# Fitting an antibody to D-ribose pyranase

How does an antibody grip a surface that mixes charges, small hydrophobic side chains and exposed backbone? This site on D-ribose pyranase offers all three, spread across helices and loops. Charges need partners, hydrophobic groups need cover, and backbone hydrogen bonds need precise geometry.

The target: MLRTGILHPELGAWLARLGHHDRLLISDAGYPMVPGAARIDLGFAPGRPGLLEVVEAVVAVLPLERVWVAAELPEQQPGFFRHLEALLPAGVPVERLADHETFKATAAGVPLMVRTGEFTPFANCLLECGVGF

The starting antibody Fv: VH: DVQLQESGPSLVKPSQTLSLTCSVTGDSIRNGFWSWIRKFPGNRLEYMGYVQNKKYKYYNPSLKSRISITRDTSKNQYYLDLNSVTTEDTATYYCANLLLSYWGQGTLVTVSA VL: DIVLTQSPATLSVTPGNSVSLSCRASQSDDPVIHWYQQKSHESPRLLIKYEDELVSGIPSRFRGRGRGTRFRLSINSVETEDFGMYFCQQATRGRRTFGGGTKLEIK

This is the structural model for those sequences.
């Protein structure tokens, strides 16, 4: 049985298992390995899948408490950041971490990293799961 | 495939509460964000708000004191309640997902004495 | 919130001709703009997301463009199936508001 929006069986299984306050990293193609995290590599060609389409599919099935990005994203890629924000519910806070190094430190210890084919610099986001009921 | 279907009364009297149901099939509503939108005579669209659960909701400020959007995951349904309606609330009401990429067929609700 | 003003309100066109529909935002916050089509007796259908990204399954004669406060939807060589209402919709910071719509009708 296939769920709408996510056909990838391992990703679907992970999203069903994430609980309140669990965190998920969705990263660009060049993001370094997160030690200890399960990793799902979705990239199959340069730029594909893009980060925004992966985030769109995930937020359709994952309750959200909070989102983090590195401050370089809105500063250096403002159009991309505005598109990312448009995917999110209005009440979900989007926090800007001081820089990419702070983002990487904050993302340490996540149970799951989903690497996309995205080439836009700094196009990474950290999602905190909300309550499903 | 995900399908959304609106149901409820087609006629409501002024000052009453308009109550609609959206039945969702093909996916669980538990984790998604589910919206209500309406289209007035004259073709103006208004986004009314969404619900995910008791904690995560949004209501259009123009409707804030009158609107409630709730859900029942055991029935896989979510609901619109709009209090104290007037003839200005006559519209076609749609349920849809958060990103407005899936829409129900719409249901016309007329508010008249 | 941002007000979206669509013009013209009605556009009459002979099939085969090309048209351009306008959507203007009241503020220069760089809104995210999506475009919807609604034919008679149907629900709205998403055509263009993120100003210029064509949704899968939508014919390539539809194109979106714009930034800042001025956005356009173009239809090259209008077909009879294209007549109906067109709405721009902003989604900045998760808020959703619609323009007043443009009715595309046969001349």
């Amino acid at each position: 049985m296939l769920r709408t929006g996510i056909l990838h069986p391992e990703l679907g299984a992970w999203l069903a298992r994430l609980g309140h306050h669990d965190r998920l990293l969705i990263s660009d193609a060049g993001y370094p390995m997160v030690p200890g995290a399960a990793r799902i590599d979705l990239g199959f060609a340069p730029g594909r899948p893009g980060l925004l389409e992966v985030v769109e599919a995930v937020v359709a099935v994952l309750p959200l408490e909070r989102v983090w990005v590195a401050a370089e994203l809105p500063e250096q890629q403002p159009g991309f950041f505005r598109h990312l924000e448009a995917l999110l519910p209005a009440g979900v806070p989007v926090e800007r971490l001081a820089d990419h190094e702070t983002f990487k430190a904050t993302a340490a210890g996540v149970p799951l990293m989903v690497r996309t084919g995205e080439f836009t610099p700094f196009a990474n986001c950290l999602l905190e799961c909300g309550v499903g009921f | 495939d995900v399908q959304l279907q609106e149901s409820g009364p087609s006629l409501v009297k002024p000052s009453q509460t308009l109550s609609l149901t959206c039945s969702v099939t093909g996916d669980s509503i538990r984790n998604g964000f589910w919206s209500w939108i309406r289209k007035f005579p004259g073709n103006r669209l208004e986004y009314m708000g969404y619900v995910q659960n008791k904690k995560y909701k949004y209501y259009n400020p123009s409707l804030k004191s009158r609107i409630s959007i709730t859900r029942d995951t055991s029935k896989n349904q979510y609901y619109l309640d709009l209090n104290s309606v007037t003839t200005e609330d006559t519209a076609t009401y749609y349920c849809a997902n958060l990103l407005l990429s899936y829409w129900g067929q719409g249901t016309l609700v007329t508010v008249s004495a | 919130d941002i007000v979206l003003t669509q013009s013209p309100a009605t556009l009459s066109v002979t099939p085969g001709n090309s048209v351009s529909l306008s959507c203007r935002a009241s503020q220069s916050d760089d809104p995210v703009i999506h475009w919807y089509q609604q034919k008679s007796h149907e629900s709205p259908r998403l055509l263009i997301k993120y100003e210029d990204e064509l949704v899968s399954g939508i014919p390539s004669r539809f194109r979106g463009r714009g930034r800042g406060t001025r956005f356009r939807l173009s239809i090259n060589s209008v077909e009879t199936e294209d007549f109906g209402m067109y709405f721009c919709q902003q989604a900045t910071r998760g808020r959703r508001t619609f323009g007043g719509g443009t009715k595309l009708e046969i001349k």

Every structure and binding effect here is computed, not measured. Residues are numbered sequentially along each chain, rather than by an antibody scheme. Each variant is built from, and compared with, the best so far: the working design.

1. Does light-chain V32Y/R93Q impair predicted binding? Yes, severely. Light-chain Val32 rests against the target's helical Arg82, His83 and Ala86, while light-chain Arg93 forms a salt bridge with target Glu85. Tyrosine may crowd the helix, and glutamine gives up the charge. The variant has no reliable placement, and either mutation could be responsible.

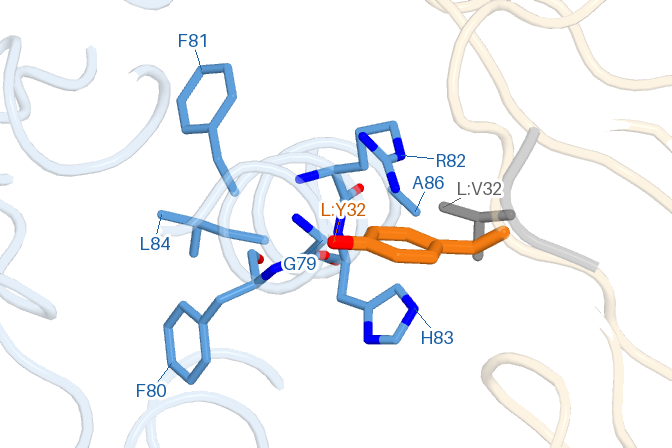
Light-chain V32Y, laid onto the earlier design's pose near target Arg82, His83 and Ala86, with the old side chain gray, the new one orange and target residues blue. Here and below, any dashes link polar atoms that lie close in one sampled model; the text follows the consensus of the predictions, so the two can differ.

2. Is heavy-chain D27L with light-chain G94R a predicted improvement? No, it is roughly equal. In CDR-H1, leucine turns a glancing contact with target Thr4 into a closer one, but heavy-chain Val2 loses that same threonine. The CDR-L3 arginine only grazes target Ala90. Heavy-chain Tyr56 trades its hydrogen bond to target Glu65 for one to the Leu64 backbone. Gains and losses seem to cancel.

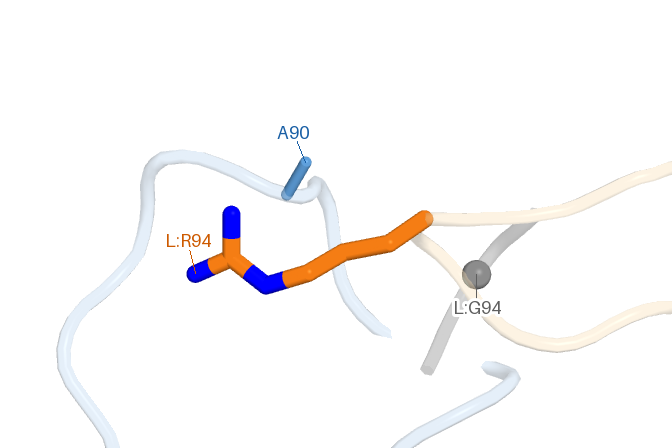
Light-chain G94R near target Ala90, with the old binder laid onto the new pose.

3. Does heavy-chain G32M with light-chain A91P strengthen, weaken or preserve binding? It preserves it, by this computed estimate. The CDR-H1 methionine reaches target Val61, and the CDR-L3 proline sits closer to target Ala86 than alanine does. Heavy-chain Tyr102 loses target Thr4. The added hydrophobic contact brings no clear gain, so the starting design stays.

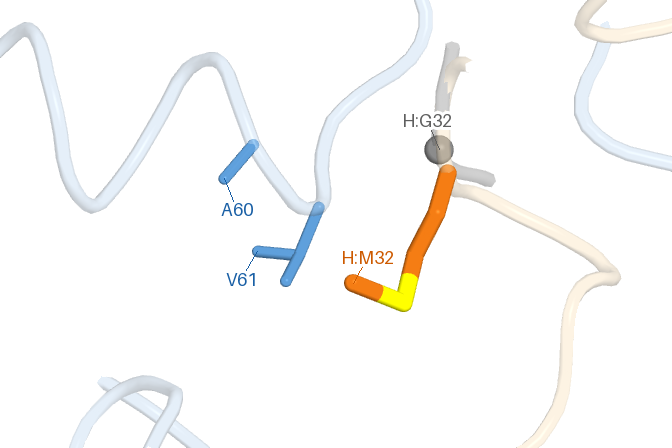
Heavy-chain G32M beside target Ala60 and Val61.

4. Would heavy-chain Q52W/Y56V be a step backward? Yes, predicted binding worsens sharply. In CDR-H2, Gln52 lies against target Pro63, while Tyr56 touches target Gly130 and hydrogen-bonds to Glu65. Tryptophan needs much more room, and valine has neither tyrosine's reach nor its hydroxyl. Both are plausible problems, but the modelled complex is too uncertain to separate them.

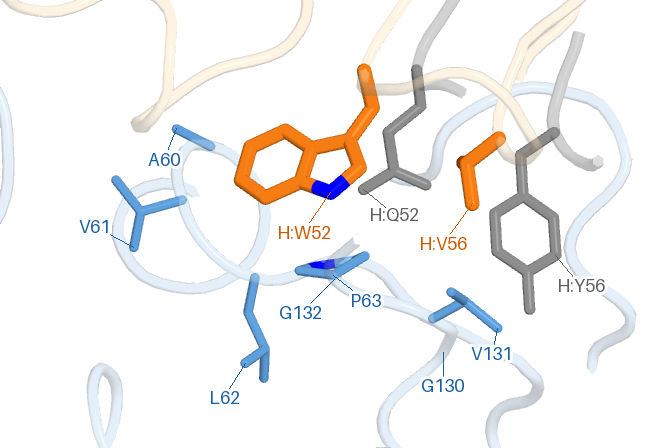
Heavy-chain Q52W/Y56V near target Pro63, Gly130 and Val131.

5. Imagine the working design with light-chain V32T/Y50V: how would its affinity compare? It is predicted to be far lower. Light-chain Val32 and Tyr50 both touch target His83. Threonine keeps valine's shape but adds polarity, while valine at position 50 removes a broad ring. No dependable pose emerges, perhaps because the helix loses hydrophobic cover.

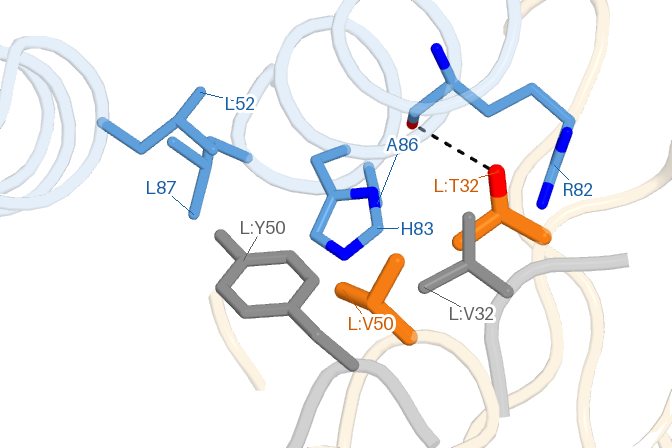
Light-chain V32T/Y50V near target Arg82, His83, Ala86 and Leu87.

6. Before it goes on the order sheet, does heavy-chain Y56H/L99G hurt binding? Yes, predicted binding suffers badly. Histidine is shorter than the tyrosine that reaches target Glu65. In CDR-H3, glycine removes the side chain touching target Glu56 and Leu87, and may loosen the loop. With two supports altered and no trustworthy pose, the blame cannot be divided.

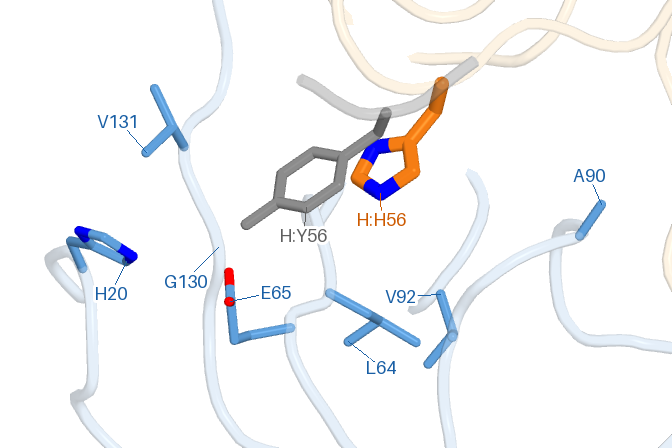
Heavy-chain Y56H near target Leu64, Glu65, Gly130 and Val131.

7. Does heavy-chain Q52V with light-chain E51L impair binding? Yes, heavily, in the prediction. The glutamine contacts target Pro63, and the CDR-L2 glutamate hydrogen-bonds to target His83. Valine may be too short for the first job, and leucine's side chain cannot do the second. The antibody can no longer be placed with confidence.

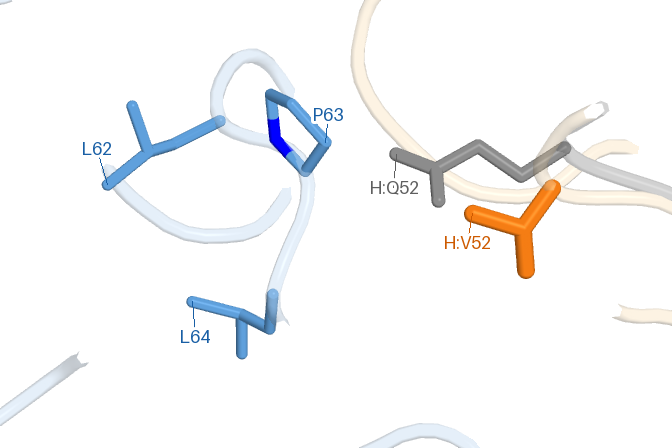
Heavy-chain Q52V, laid onto the earlier design's pose near target Leu62, Pro63 and Leu64.

8. Is heavy-chain Y56N with light-chain D30S expected to improve on the working design? No, it is a long step backward. Asparagine stays polar but lacks tyrosine's ring and reach. In CDR-L1, serine removes the charge that pairs with target Arg82. Weakening two separate anchors could explain why no convincing complex emerges.

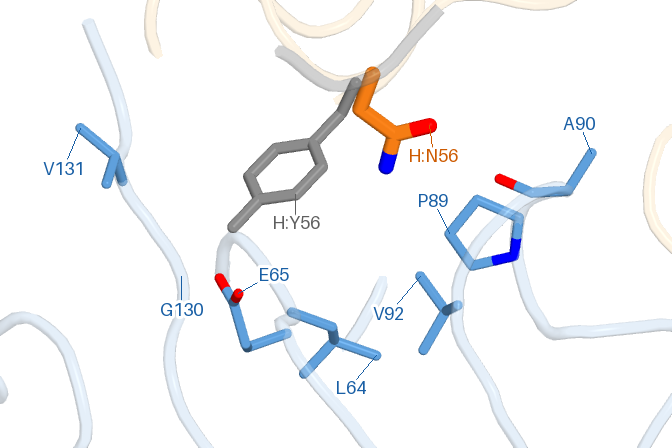
Heavy-chain Y56N near target Glu65, Gly130 and Val131.

9. What is the best estimate for heavy-chain L98F with light-chain D30E: stronger, weaker or unchanged binding? Stronger, by this prediction. Where the CDR-H3 leucine touches target Pro89, phenylalanine covers both Leu88 and Pro89. Glutamate keeps the salt bridge to target Arg82, though a backbone hydrogen bond to it drops out. Heavy-chain Gly32 and Asn53 gain hydrogen bonds to the backbone of target Ala60 and Phe133, respectively. Broader hydrophobic cover with the charge retained is a plausible explanation. Both mutations enter the working design.

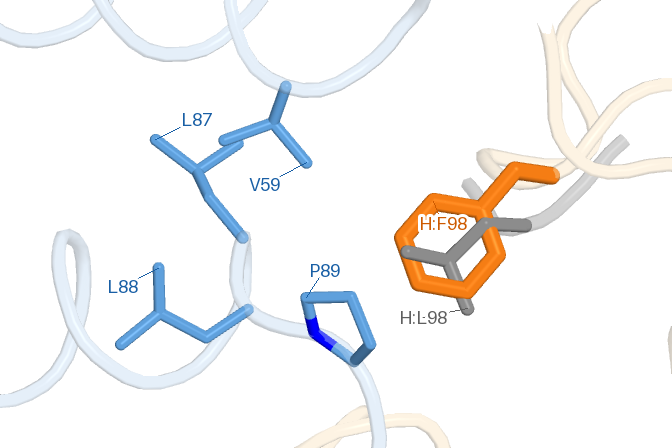
Heavy-chain L98F beside target Leu87, Leu88 and Pro89.

10. Would heavy-chain Y56H with light-chain E30V be a step backward? Yes, modelled binding worsens. Heavy-chain Tyr56 now contacts target Pro63, Gly130 and Val131, hydrogen-bonding to Glu65 and the Val131 backbone. Histidine loses all of this and merely brushes target Leu64. Valine still touches target Arg82 but cannot form a salt bridge. Both losses may contribute.

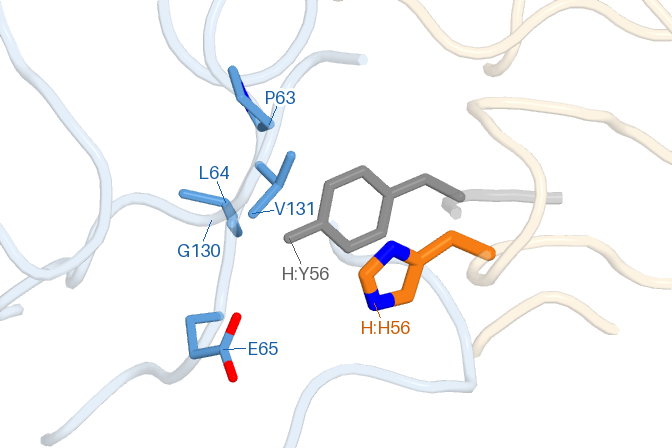
Heavy-chain Y56H near target Pro63, Leu64, Glu65, Gly130 and Val131.

11. Picture a version differing only by heavy-chain Y50E and light-chain A91I: how would its affinity compare? Predicted affinity is roughly unchanged. The CDR-H2 tyrosine's hydrogen bond to the target Ala90 backbone disappears, and glutamate makes only faint contact there. Isoleucine settles against target Ala86, while CDR-L3 loses backbone hydrogen bonds to target Leu88 and Ala90. Either the new packing compensates or those bonds matter little. Neither mutation is kept.

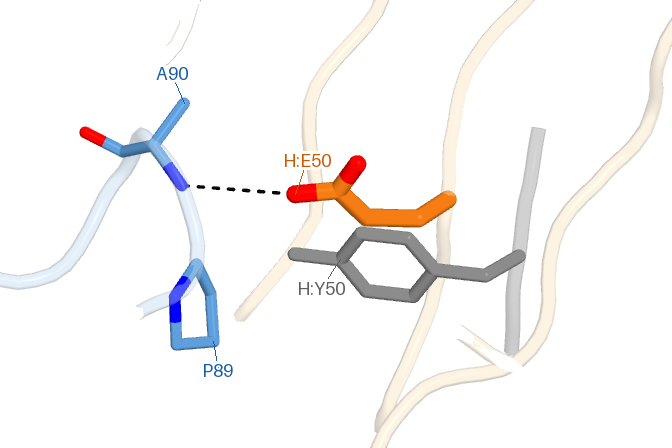
Heavy-chain Y50E near target Pro89 and Ala90.

12. Before ordering heavy-chain F33I/Y50F, should we expect it to hurt binding? No, it is predicted to help. In CDR-H1, isoleucine maintains the contact with target Pro89. Phenylalanine at position 50 gives up the Ala90 hydrogen bond and lies against that same proline. Heavy-chain Asn31 regains target Pro63, while the two hydrogen bonds gained in variant 9 disappear. A better hydrophobic fit around the proline may outweigh them, though neither mutation is tested alone. This becomes the working design.

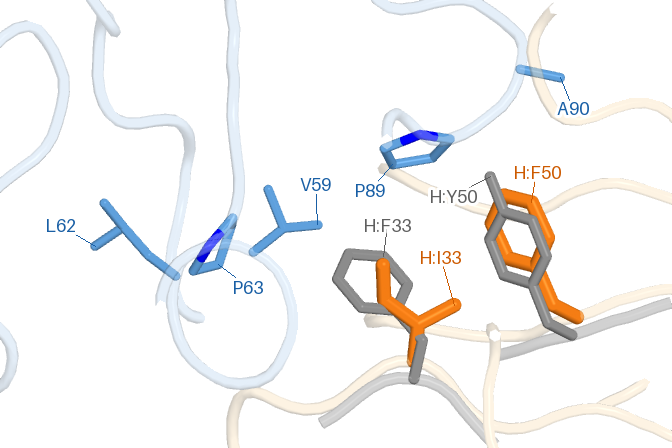
Heavy-chain F33I/Y50F near target Pro63, Pro89 and Ala90.

13. Does light-chain R93N/G94F impair binding? Yes, the predicted loss is large. Asparagine cannot replace arginine's salt bridge to target Glu85, and phenylalanine adds bulk where glycine skims the target. The resulting pose is unreliable. Since arginine is tolerated at light-chain position 94 in variant 2, the lost charge is the stronger suspect, although the ring could also interfere.

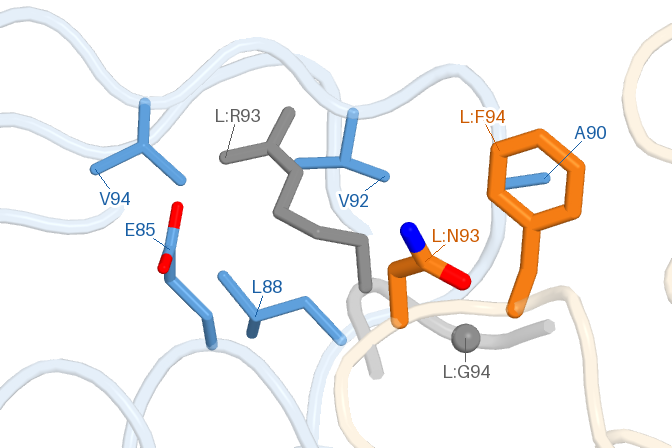
Light-chain R93N/G94F near target Glu85, Leu88 and Ala90.

14. Is heavy-chain N53K/Y58F a predicted improvement on the working design? No, it is a step backward. In CDR-H2, lysine keeps asparagine's contact with target Phe133, adds Pro63 and Gly132, and shifts the hydrogen bond from the Val131 backbone to that of Gly132. Phenylalanine retains tyrosine's contact with target Ala90, while heavy-chain Asn31 loses Pro63. These contacts do not clearly explain the decline, though partly burying an unpaired charge could be costly.

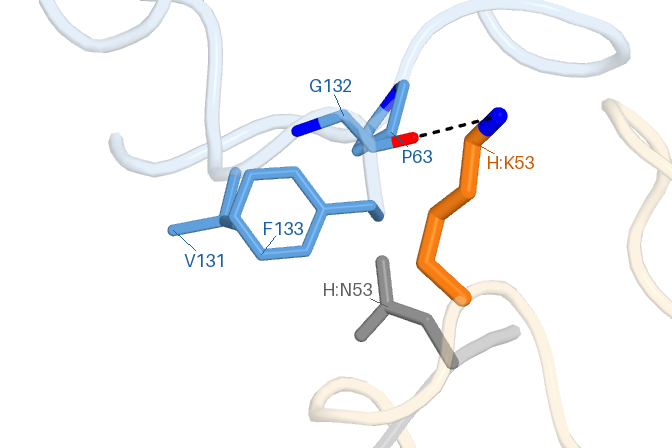
Heavy-chain N53K near target Pro63, Val131, Gly132 and Phe133.

The best design overall is variant 12, carrying heavy-chain F33I/Y50F/L98F and light-chain D30E. Its modelled interface is confident, and it is predicted to bind far better than the start.

Its sequence: VH: DVQLQESGPSLVKPSQTLSLTCSVTGDSIRNGIWSWIRKFPGNRLEYMGFVQNKKYKYYNPSLKSRISITRDTSKNQYYLDLNSVTTEDTATYYCANFLLSYWGQGTLVTVSA VL: DIVLTQSPATLSVTPGNSVSLSCRASQSDEPVIHWYQQKSHESPRLLIKYEDELVSGIPSRFRGRGRGTRFRLSINSVETEDFGMYFCQQATRGRRTFGGGTKLEIK

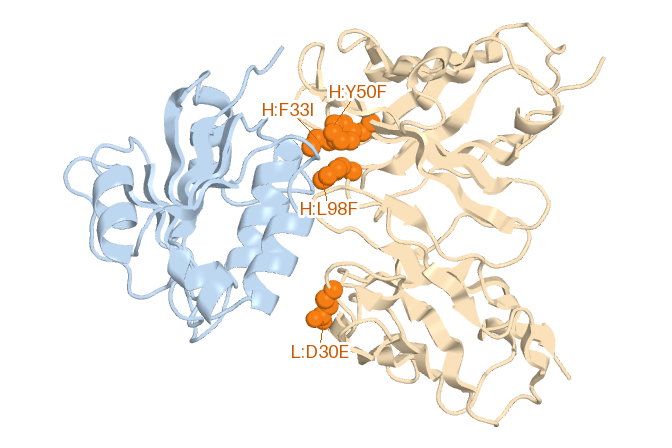
The whole final complex, with the target pale blue, the binder pale orange and side chains that differ from the start as orange spheres.

What does this target want? The predictions favor hydrophobic cover around its Pro89, supplied by heavy-chain Ile33, Phe50 and Phe98, with Leu99 against target Leu87. They also favor matched charges: light-chain Glu30, Arg93 and Lys49 meet target Arg82, Glu85 and Glu56, respectively, and heavy-chain Lys55 meets target Glu65, although the lysines are untested.

Near target Pro63 and Val131, the preferred set is polar heavy-chain Gln52 and Asn53 with the long, hydrogen-bonding ring of Tyr56. Around target His83, it is light-chain Val32, Tyr50 and Glu51: a compact hydrophobe, a ring and a hydrogen-bond acceptor.

The predictions argue against shrinking heavy-chain Tyr56, neutralizing light-chain positions 30 or 93, or assuming that extra contact alone will help. Because every variant changes two residues, these single-position preferences remain inferences.